The target is xanthine phosphoribosyltransferase from Pseudomonadota.

Target sequence: MSEKYYIGWDDFHRHTKKLAGQIKQAGNFNKIVAVSRGGLLPAGIIAYELDIRNCETINMSSYDNNYDRRPDDKIELHADLSGVDEQTLIIDDLSDSGRTFRILRGMFPKAKFVSVYAKPQGAGEVDIYAERLPDEWIVFPWDL

Starting minibinder: SLRDLPEPELRVKVHEYMIDLFADDFNEQIDKHVPAGDTERKARLRVKGLKESVRLAAANMKKPESYEGFKANLLQ

Computed backbone of the complex, before any changes:
Amino acid sequence: MSEKYYIGWDDFHRHTKKLAGQIKQAGNFNKIVAVSRGGLLPAGIIAYELDIRNCETINMSSYDNNYDRRPDDKIELHADLSGVDEQTLIIDDLSDSGRTFRILRGMFPKAKFVSVYAKPQGAGEVDIYAERLPDEWIVFPWDL
Amino acid sequence: SLRDLPEPELRVKVHEYMIDLFADDFNEQIDKHVPAGDTERKARLRVKGLKESVRLAAANMKKPESYEGFKANLLQ
């Protein structure tokens, strides 16, 4: 049996503001790195909530439709991120298996890793998350 | 125990760990975003992903902070 768990825009907004509050209590941050693409949505909200203007993105893999057509076989597994330190937030929407955060923590061990949501298997790989989700197929409001 | 390995041998284990972790991530993303029936495209992308995993692991092995970060992940 296939189960789907739906998240609405109002819930997402409320949960992301809760995350922003948790981040404020954890420290002072001056840089956001959003994990493209899912992290872009919460990163925008958190940037305003925390008044952070220095925002970047990182693309963990380049499997898109243009991957096979690029002459130089370039993959954007990571961006060249400068200035990553203890005041840098790396943000995604969901820690599912936790693999993305495990990779990023290896590459950028000083950063703080946050997500709006975590599944049971991914909760241990993120430093702060706002809401725990069941181990189901999650349908975010931007995927409808 | 991995903790007991001399540093040269431990570096090999960290390097292998990086390759495996990157390759698993590539394959997960391919499975998520490439239609199940497009098996030829999946196969091509898996080969590319493996080649990139090797390249990225080598690059990260040259960055002391990254090496230590992945070593910590492996040893925890």
């Amino acid at each position: 049996m296939s189960e789907k768990y739906y998240i609405g825009w109002d819930d997402f907004h409320r949960h992301t503001k809760k995350l922003a509050g948790q981040i404020k209590q954890a420290g002072n941050f001056n840089k956001i790195v959003a994990v493209s693409r899912g992290g872009l949505l919460p990163a925008g909200i958190i940037a305003y909530e925390l008044d952070i203007r220095n925002c970047e993105t990182i693309n963990m893999s380049s499997y898109d439709n243009n991957y096979d057509r690029r002459p130089d076989d370039k993959i954007e597994l990571h961006a060249d991120l400068s200035g990553v330190d203890e005041q840098t937030l790396i943000i995604d929407d969901l820690s599912d298996s936790g693999r993305t955060f495990r990779i990023l923590r290896g590459m950028f061990p000083k950063a703080k890793f946050v997500s709006v949501y975590a599944k049971p298997q991914g909760a241990g790989e993120v430093d702060i998350y706002a809401e725990r989700l069941p181990d189901e197929w999650i349908v975010f409001p931007w995927d409808l | 125990s991995l903790r007991d390995l001399p540093e040269p041998e431990l570096r090999v284990k960290v390097h292998e760990y990086m390759i495996d972790l990157f390759a698993d991530d590539f394959n997960e993303q391919i499975d998520k975003h490439v239609p199940a029936g497009d098996t030829e495209r999946k196969a091509r992308l898996r080969v590319k992903g493996l080649k990139e995993s090797v390249r990225l692991a080598a690059a990260n092995m040259k960055k002391p902070e990254s090496y230590e970060g992945f070593k910590a992940n492996l040893l925890q």

Every structure and every change in binding described here is computed, not measured.

It is F22W/D24M/L45Y/R55F that we evaluate first, and the result is a far looser predicted binder than the starting design. Originally, the binder's Phe22, Asp24 and Leu45 rest against the target's Ile103, Arg99 and Tyr67, respectively, while its Arg55 has no steady partner. The variant cannot be placed reliably on the target. The larger rings may not fit, but we cannot single out a swap.

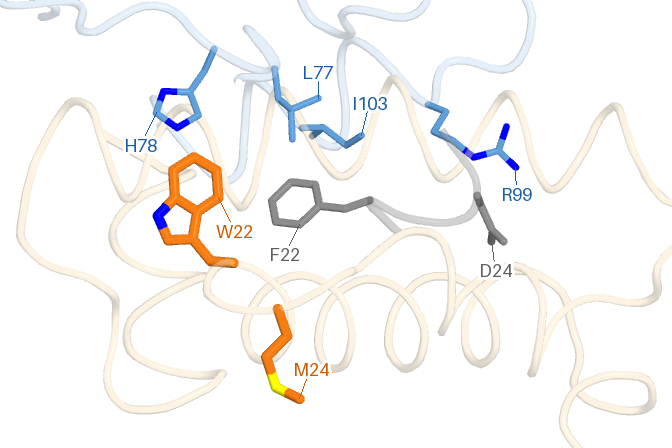
F22W and D24M overlaid on the earlier pose near target Leu77, Arg99 and Ile103, with old side chains gray, new ones orange and target residues blue. In every panel, a dashed line is a polar contact in that particular model; the text goes by what most predictions agree on, which may be fewer bonds.

Carrying F26W/E52H, the binder is predicted to attach much less firmly. Its Phe26 lay against the target's Ile75 and Leu77, and its Glu52 against Ile75. No dependable pose emerges, perhaps because this greasy patch suits phenylalanine more closely than the bulkier tryptophan.

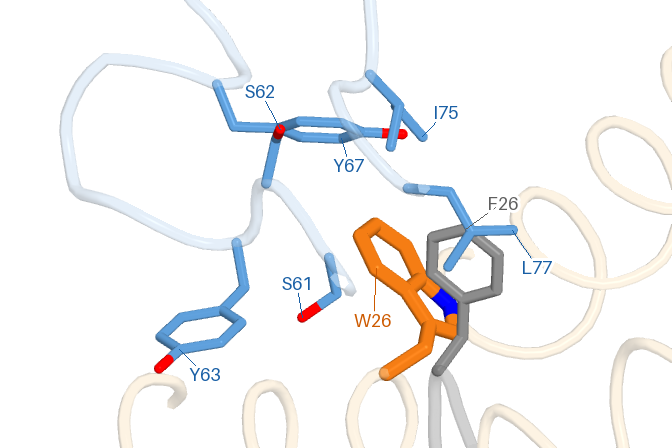
F26W overlaid on the earlier pose near target Tyr63, Ile75 and Leu77.

So, D25E/F26Q/L56M/E65L versus the starting design: the variant is predicted to bind more weakly. The binder's Glu25 adds a salt bridge to target Arg99, but its Gln26 and Met56 give up packing on target Ile75 and Leu77, and its Leu65 only grazes target Pro109 and Lys110. The lost hydrophobic contact plausibly outweighs the new charge pair.

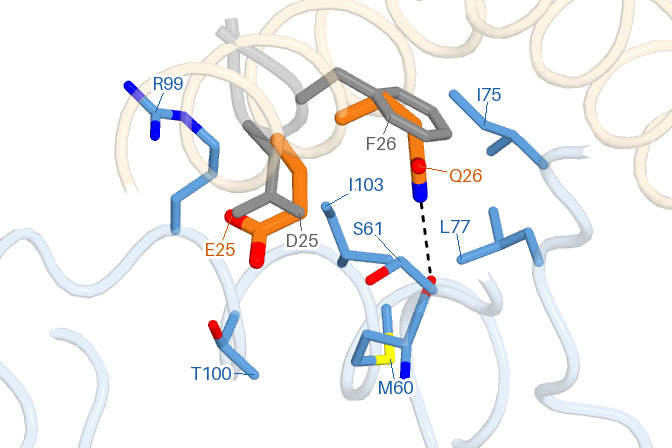
D25E and F26Q beside target Met60, Ile75, Leu77 and Arg99.

When D25H/G49A/A59K/S66A is introduced, predicted binding improves greatly, and this becomes the best design so far. Where the binder's Asp25 leaned on target Arg99 and Ile103, His25 packs against Ile103 and Met60 and hydrogen-bonds to the Met60 backbone. Binder positions 49 and 59 had no steady partners; now Ala49 brushes target Ile75 and Lys59 pairs with target Asp80. The binder's Ala66 settles against target Met107, which serine hardly reached. Taking polar groups away from greasy surfaces may help, but the four swaps share the credit.

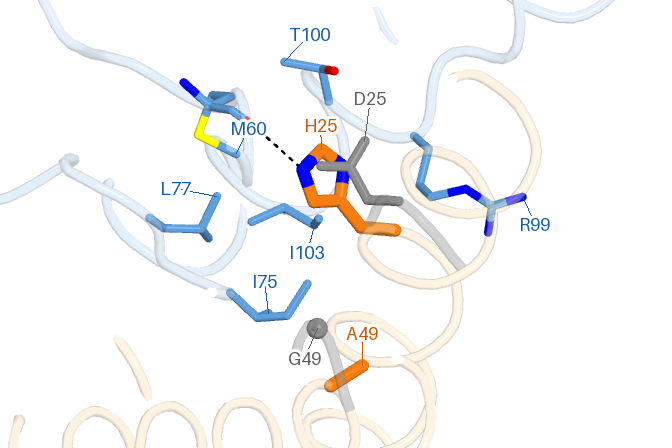
D25H and G49A with target Met60, Ile75 and Ile103.

Versus the best design so far, F22E/I30W is expected to be much the weaker binder. The binder's Phe22 had been nestling among target Leu77, Ile103 and Met107, and its Ile30 against Ile75. The variant has no trustworthy pose. Burying a carboxylate there would be costly, and tryptophan may add crowding.

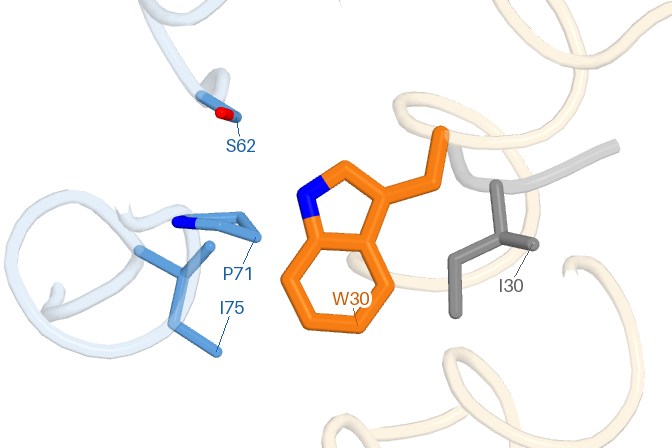
I30W near target Ser62, Pro71 and Ile75.

The binder with L45F/F70Y falls far short of the best design so far in the prediction. Its Phe45 keeps target Ile75 and trades Asp73 for Tyr63. Its Tyr70 keeps the old contacts with target Ile103, Gly106 and Met107, adding a hydrogen bond to the Ile103 backbone. A salt bridge from binder Arg41 to target Asp73 disappears, but the contacts do not readily explain so large a drop.

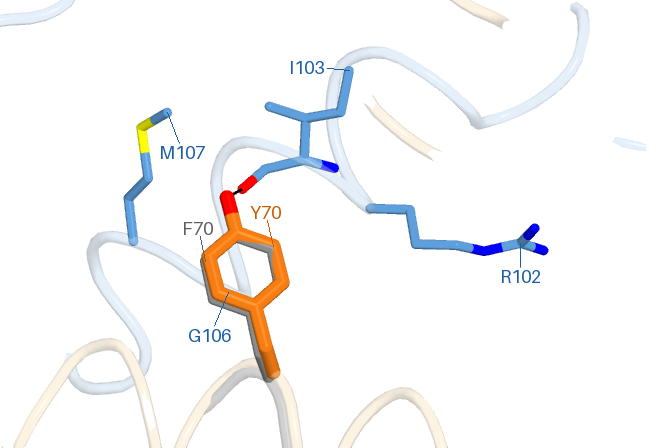
F70Y against target Ile103, Gly106 and Met107.

Now it is F22L/F26Y/E28F/L45H under evaluation, and the predicted grip is far looser. The swaps alter both of the binder's phenylalanines on target Leu77, remove its Glu28 salt bridge to target Arg99, and put a polar ring where its Leu45 met target Ile75. Without a reliable pose, any of these could be responsible.

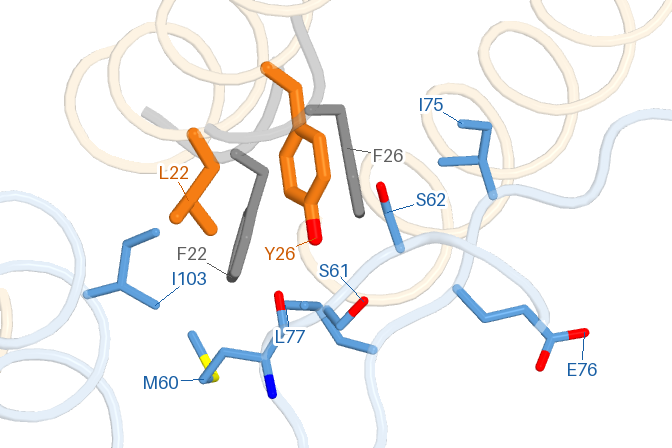
F26Y and F22L overlaid on the earlier pose near target Ile75, Leu77 and Ile103.

Carrying L21N/D24Q/E52I/N60I, the binder is expected to hold on much less firmly. Its Leu21 had packed against target Arg102 and Ile103, and its Asp24 had paired with Arg99. Its Glu52 lay on target Ile75, and its Asn60 skimmed Met107. The variant's placement is uncertain; losing both a greasy contact and a charge pair may be the problem.

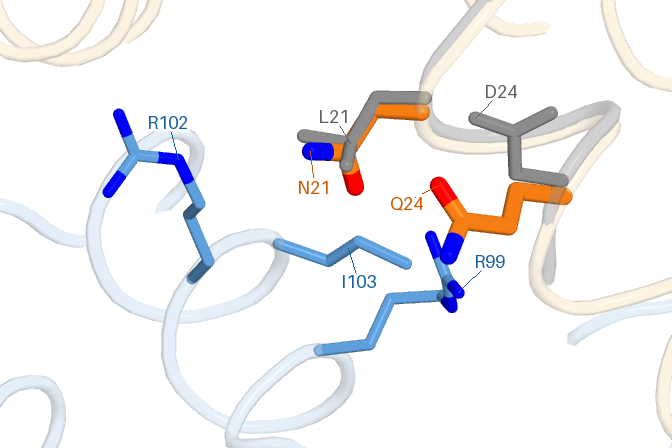
L21N and D24Q overlaid on the earlier pose near target Arg99, Arg102 and Ile103.

So, G69N/N73E versus the best design so far: predicted binding is far weaker. Yet the binder's Asn69 hydrogen-bonds to the backbone of target Gly106, which glycine only grazed, and its Glu73 forms a salt bridge with target Arg102, which asparagine already contacted. Meanwhile, binder Phe22 loses target Leu77, and binder Glu65 loses target Lys110. Perhaps the new polar contacts repay neither that packing nor the cost of shedding water.

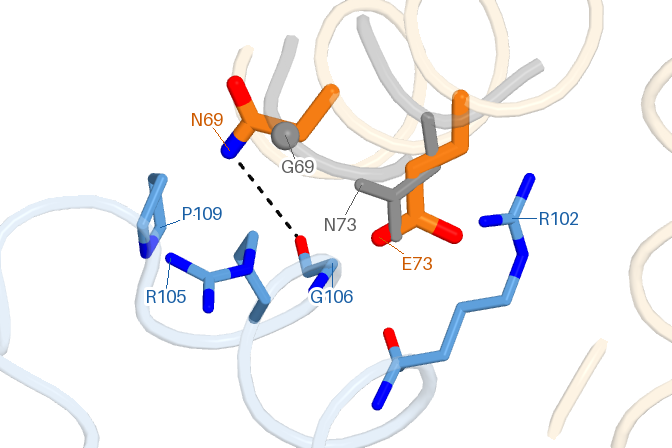
N73E and G69N beside target Arg102, Gly106 and Pro109.

When S53A/N60Q is introduced, predicted binding holds about steady. Binder position 53 has no regular partner either way, and the longer Gln60 rests on target Met107, which asparagine only skimmed. The extra contact seems to count for little, and we leave both swaps behind.

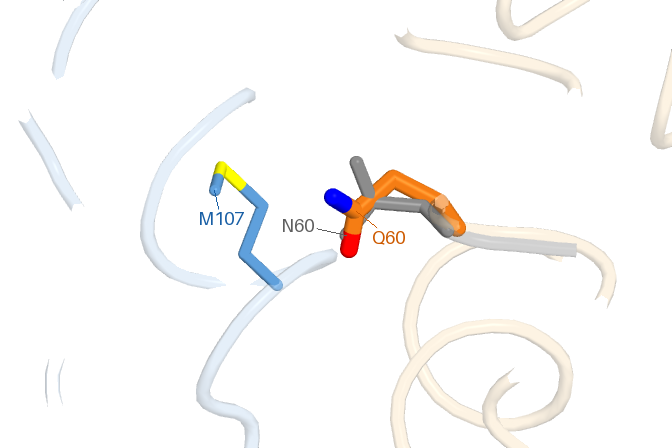
N60Q beside target Met107.

Versus the best design so far, H33F/K48F/A66L/F70I is predicted to be the weaker binder by far. The binder's His33 had rested on target Tyr63, its Lys48 had hydrogen-bonded to the backbone of target Asp72 and Asp73, and its Ala66 and Phe70 had shared target Met107. No convincing pose remains, suggesting that greasy side chains still need the appropriate shape.

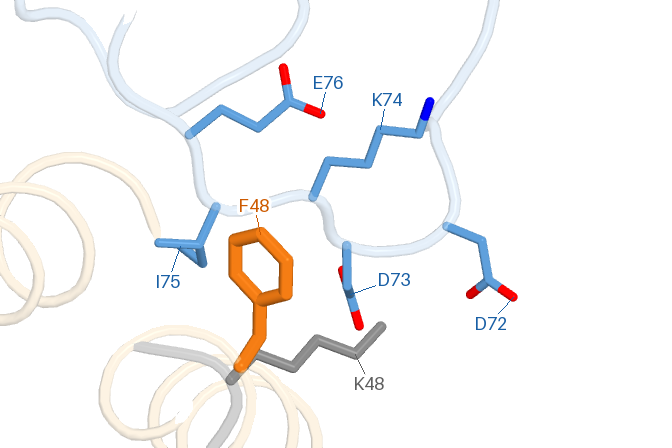
K48F overlaid on the earlier pose near target Asp72, Asp73 and Ile75.

The binder with H25L/N73L is predicted to outbind the best design so far, and takes its place. Its Leu25 keeps target Ile103 but gives up histidine's contacts with Met60. Its Leu73 exchanges hydrogen bonds to target Arg102 for packing against Arg102 and Arg105, whose hydrocarbon stems can suit a leucine. The binder's Glu28 also gains a hydrogen bond to target Ser97. Nonpolar packing may be worth more here than the lost bonds, though neither swap is tested alone.

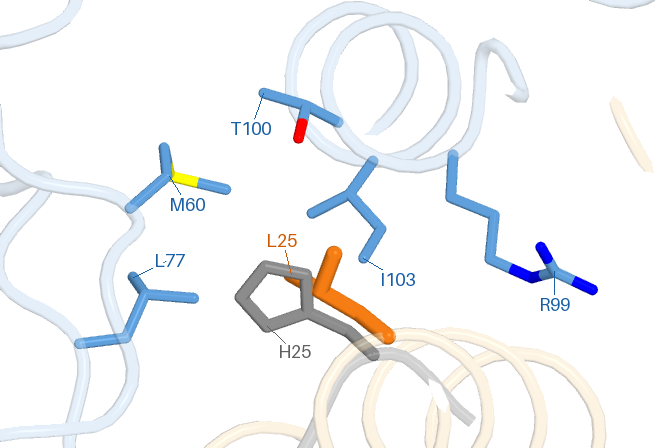
H25L with target Met60, Arg99 and Ile103.

It is R41Q/K48F that comes next, and the resulting binder is predicted to be far looser. Its Arg41 only brushed target Pro71 and Asp72, and Gln41 has no steady partner. Its Phe48 keeps lysine's contact with target Ile75 and adds Asp72. Removing two positive charges near this acidic stretch may be what hurts.

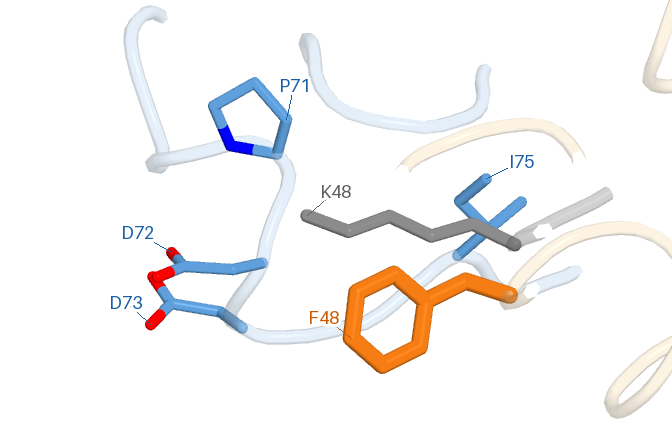
K48F beside target Asp72, Asp73 and Ile75.

Carrying D24Y/F26Y/E28S/H33L, the binder should attach much less firmly, by prediction. The swaps remove two of its acids near target Arg99, including the salt-bridging Glu28, add a hydroxyl to its ring on target Ile75 and Leu77, and replace its histidine on target Tyr63. The pose is unreliable, so the cause stays open.

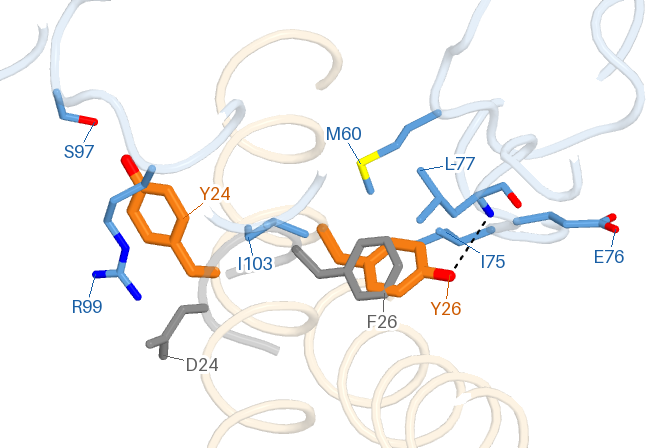
F26Y and D24Y near target Ile75, Leu77 and Arg99.

So, L21R/I30M/E65K/L73R versus the best design so far: the variant is predicted to bind far more weakly. The binder's Leu21 and Ile30 had packed on target Ile103 and Ile75, its Glu65 had paired with target Lys110, and its Leu73 had lain along target Arg102 and Arg105. No firm pose is found. Three new positive charges facing a basic surface suggest repulsion.

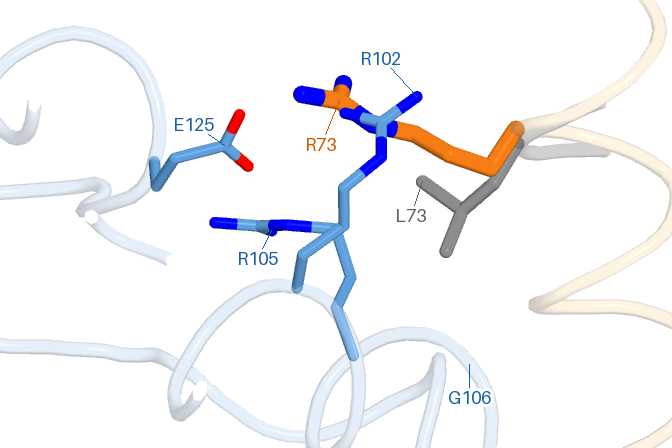
L73R overlaid on the earlier pose near target Arg102 and Arg105.

When L21G/E28R/R44K/A66V is introduced, predicted binding declines sharply. The binder's Gly21 hardly reaches target Ile103, and its Arg28 puts a like charge beside target Arg99 where there was a salt bridge. Its Lys44 loses arginine's pairing with target Asp72, while its Val66 still meets target Met107. Binder Asp24 picks up Arg99, apparently too little compensation.

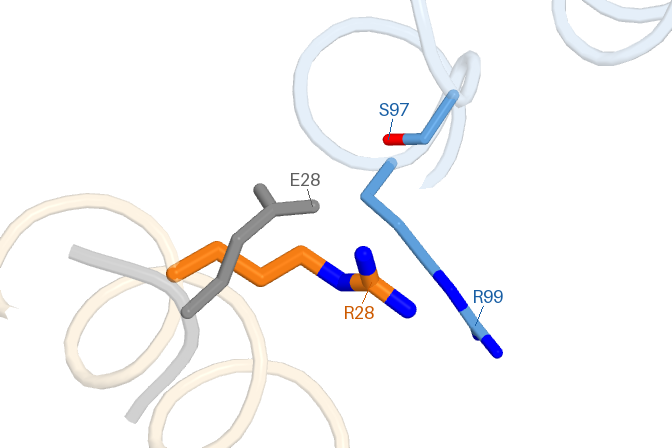
E28R beside target Ser97 and Arg99.

The best design overall carries D25L/G49A/A59K/S66A/N73L. It has a confidently modelled interface and is predicted to bind far better than the starting design.

Its sequence: SLRDLPEPELRVKVHEYMIDLFADLFNEQIDKHVPAGDTERKARLRVKALKESVRLAAKNMKKPEAYEGFKALLLQ

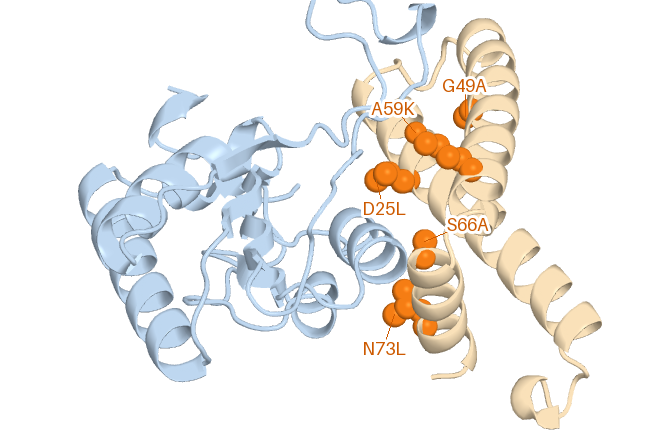
The final complex, with the target pale blue, the binder pale orange and side chains that differ from the start as orange spheres.

What does this target want? The predictions favor closely fitted hydrophobic cover over its Ile75, Leu77, Ile103 and Met107. The binder supplies this with phenylalanines at 22, 26 and 70, leucines at 21, 25, 45 and 56, isoleucine at 30 and a small alanine at 66. Its Leu73 lies along target Arg102 and Arg105, and its His33 rests on target Tyr63.

Around that core, they favor complementary charges: binder Glu28 and Glu65 facing target Arg99 and Lys110, binder Arg44 and Lys59 facing target Asp72 and Asp80, and binder Lys48 near the target's acidic stretch.

They disfavor larger or more polar rings in the core, positive charges facing the target's basic residues, and polar contacts gained at the expense of packing. Since the swaps all come in groups, these preferences remain inferences about individual positions.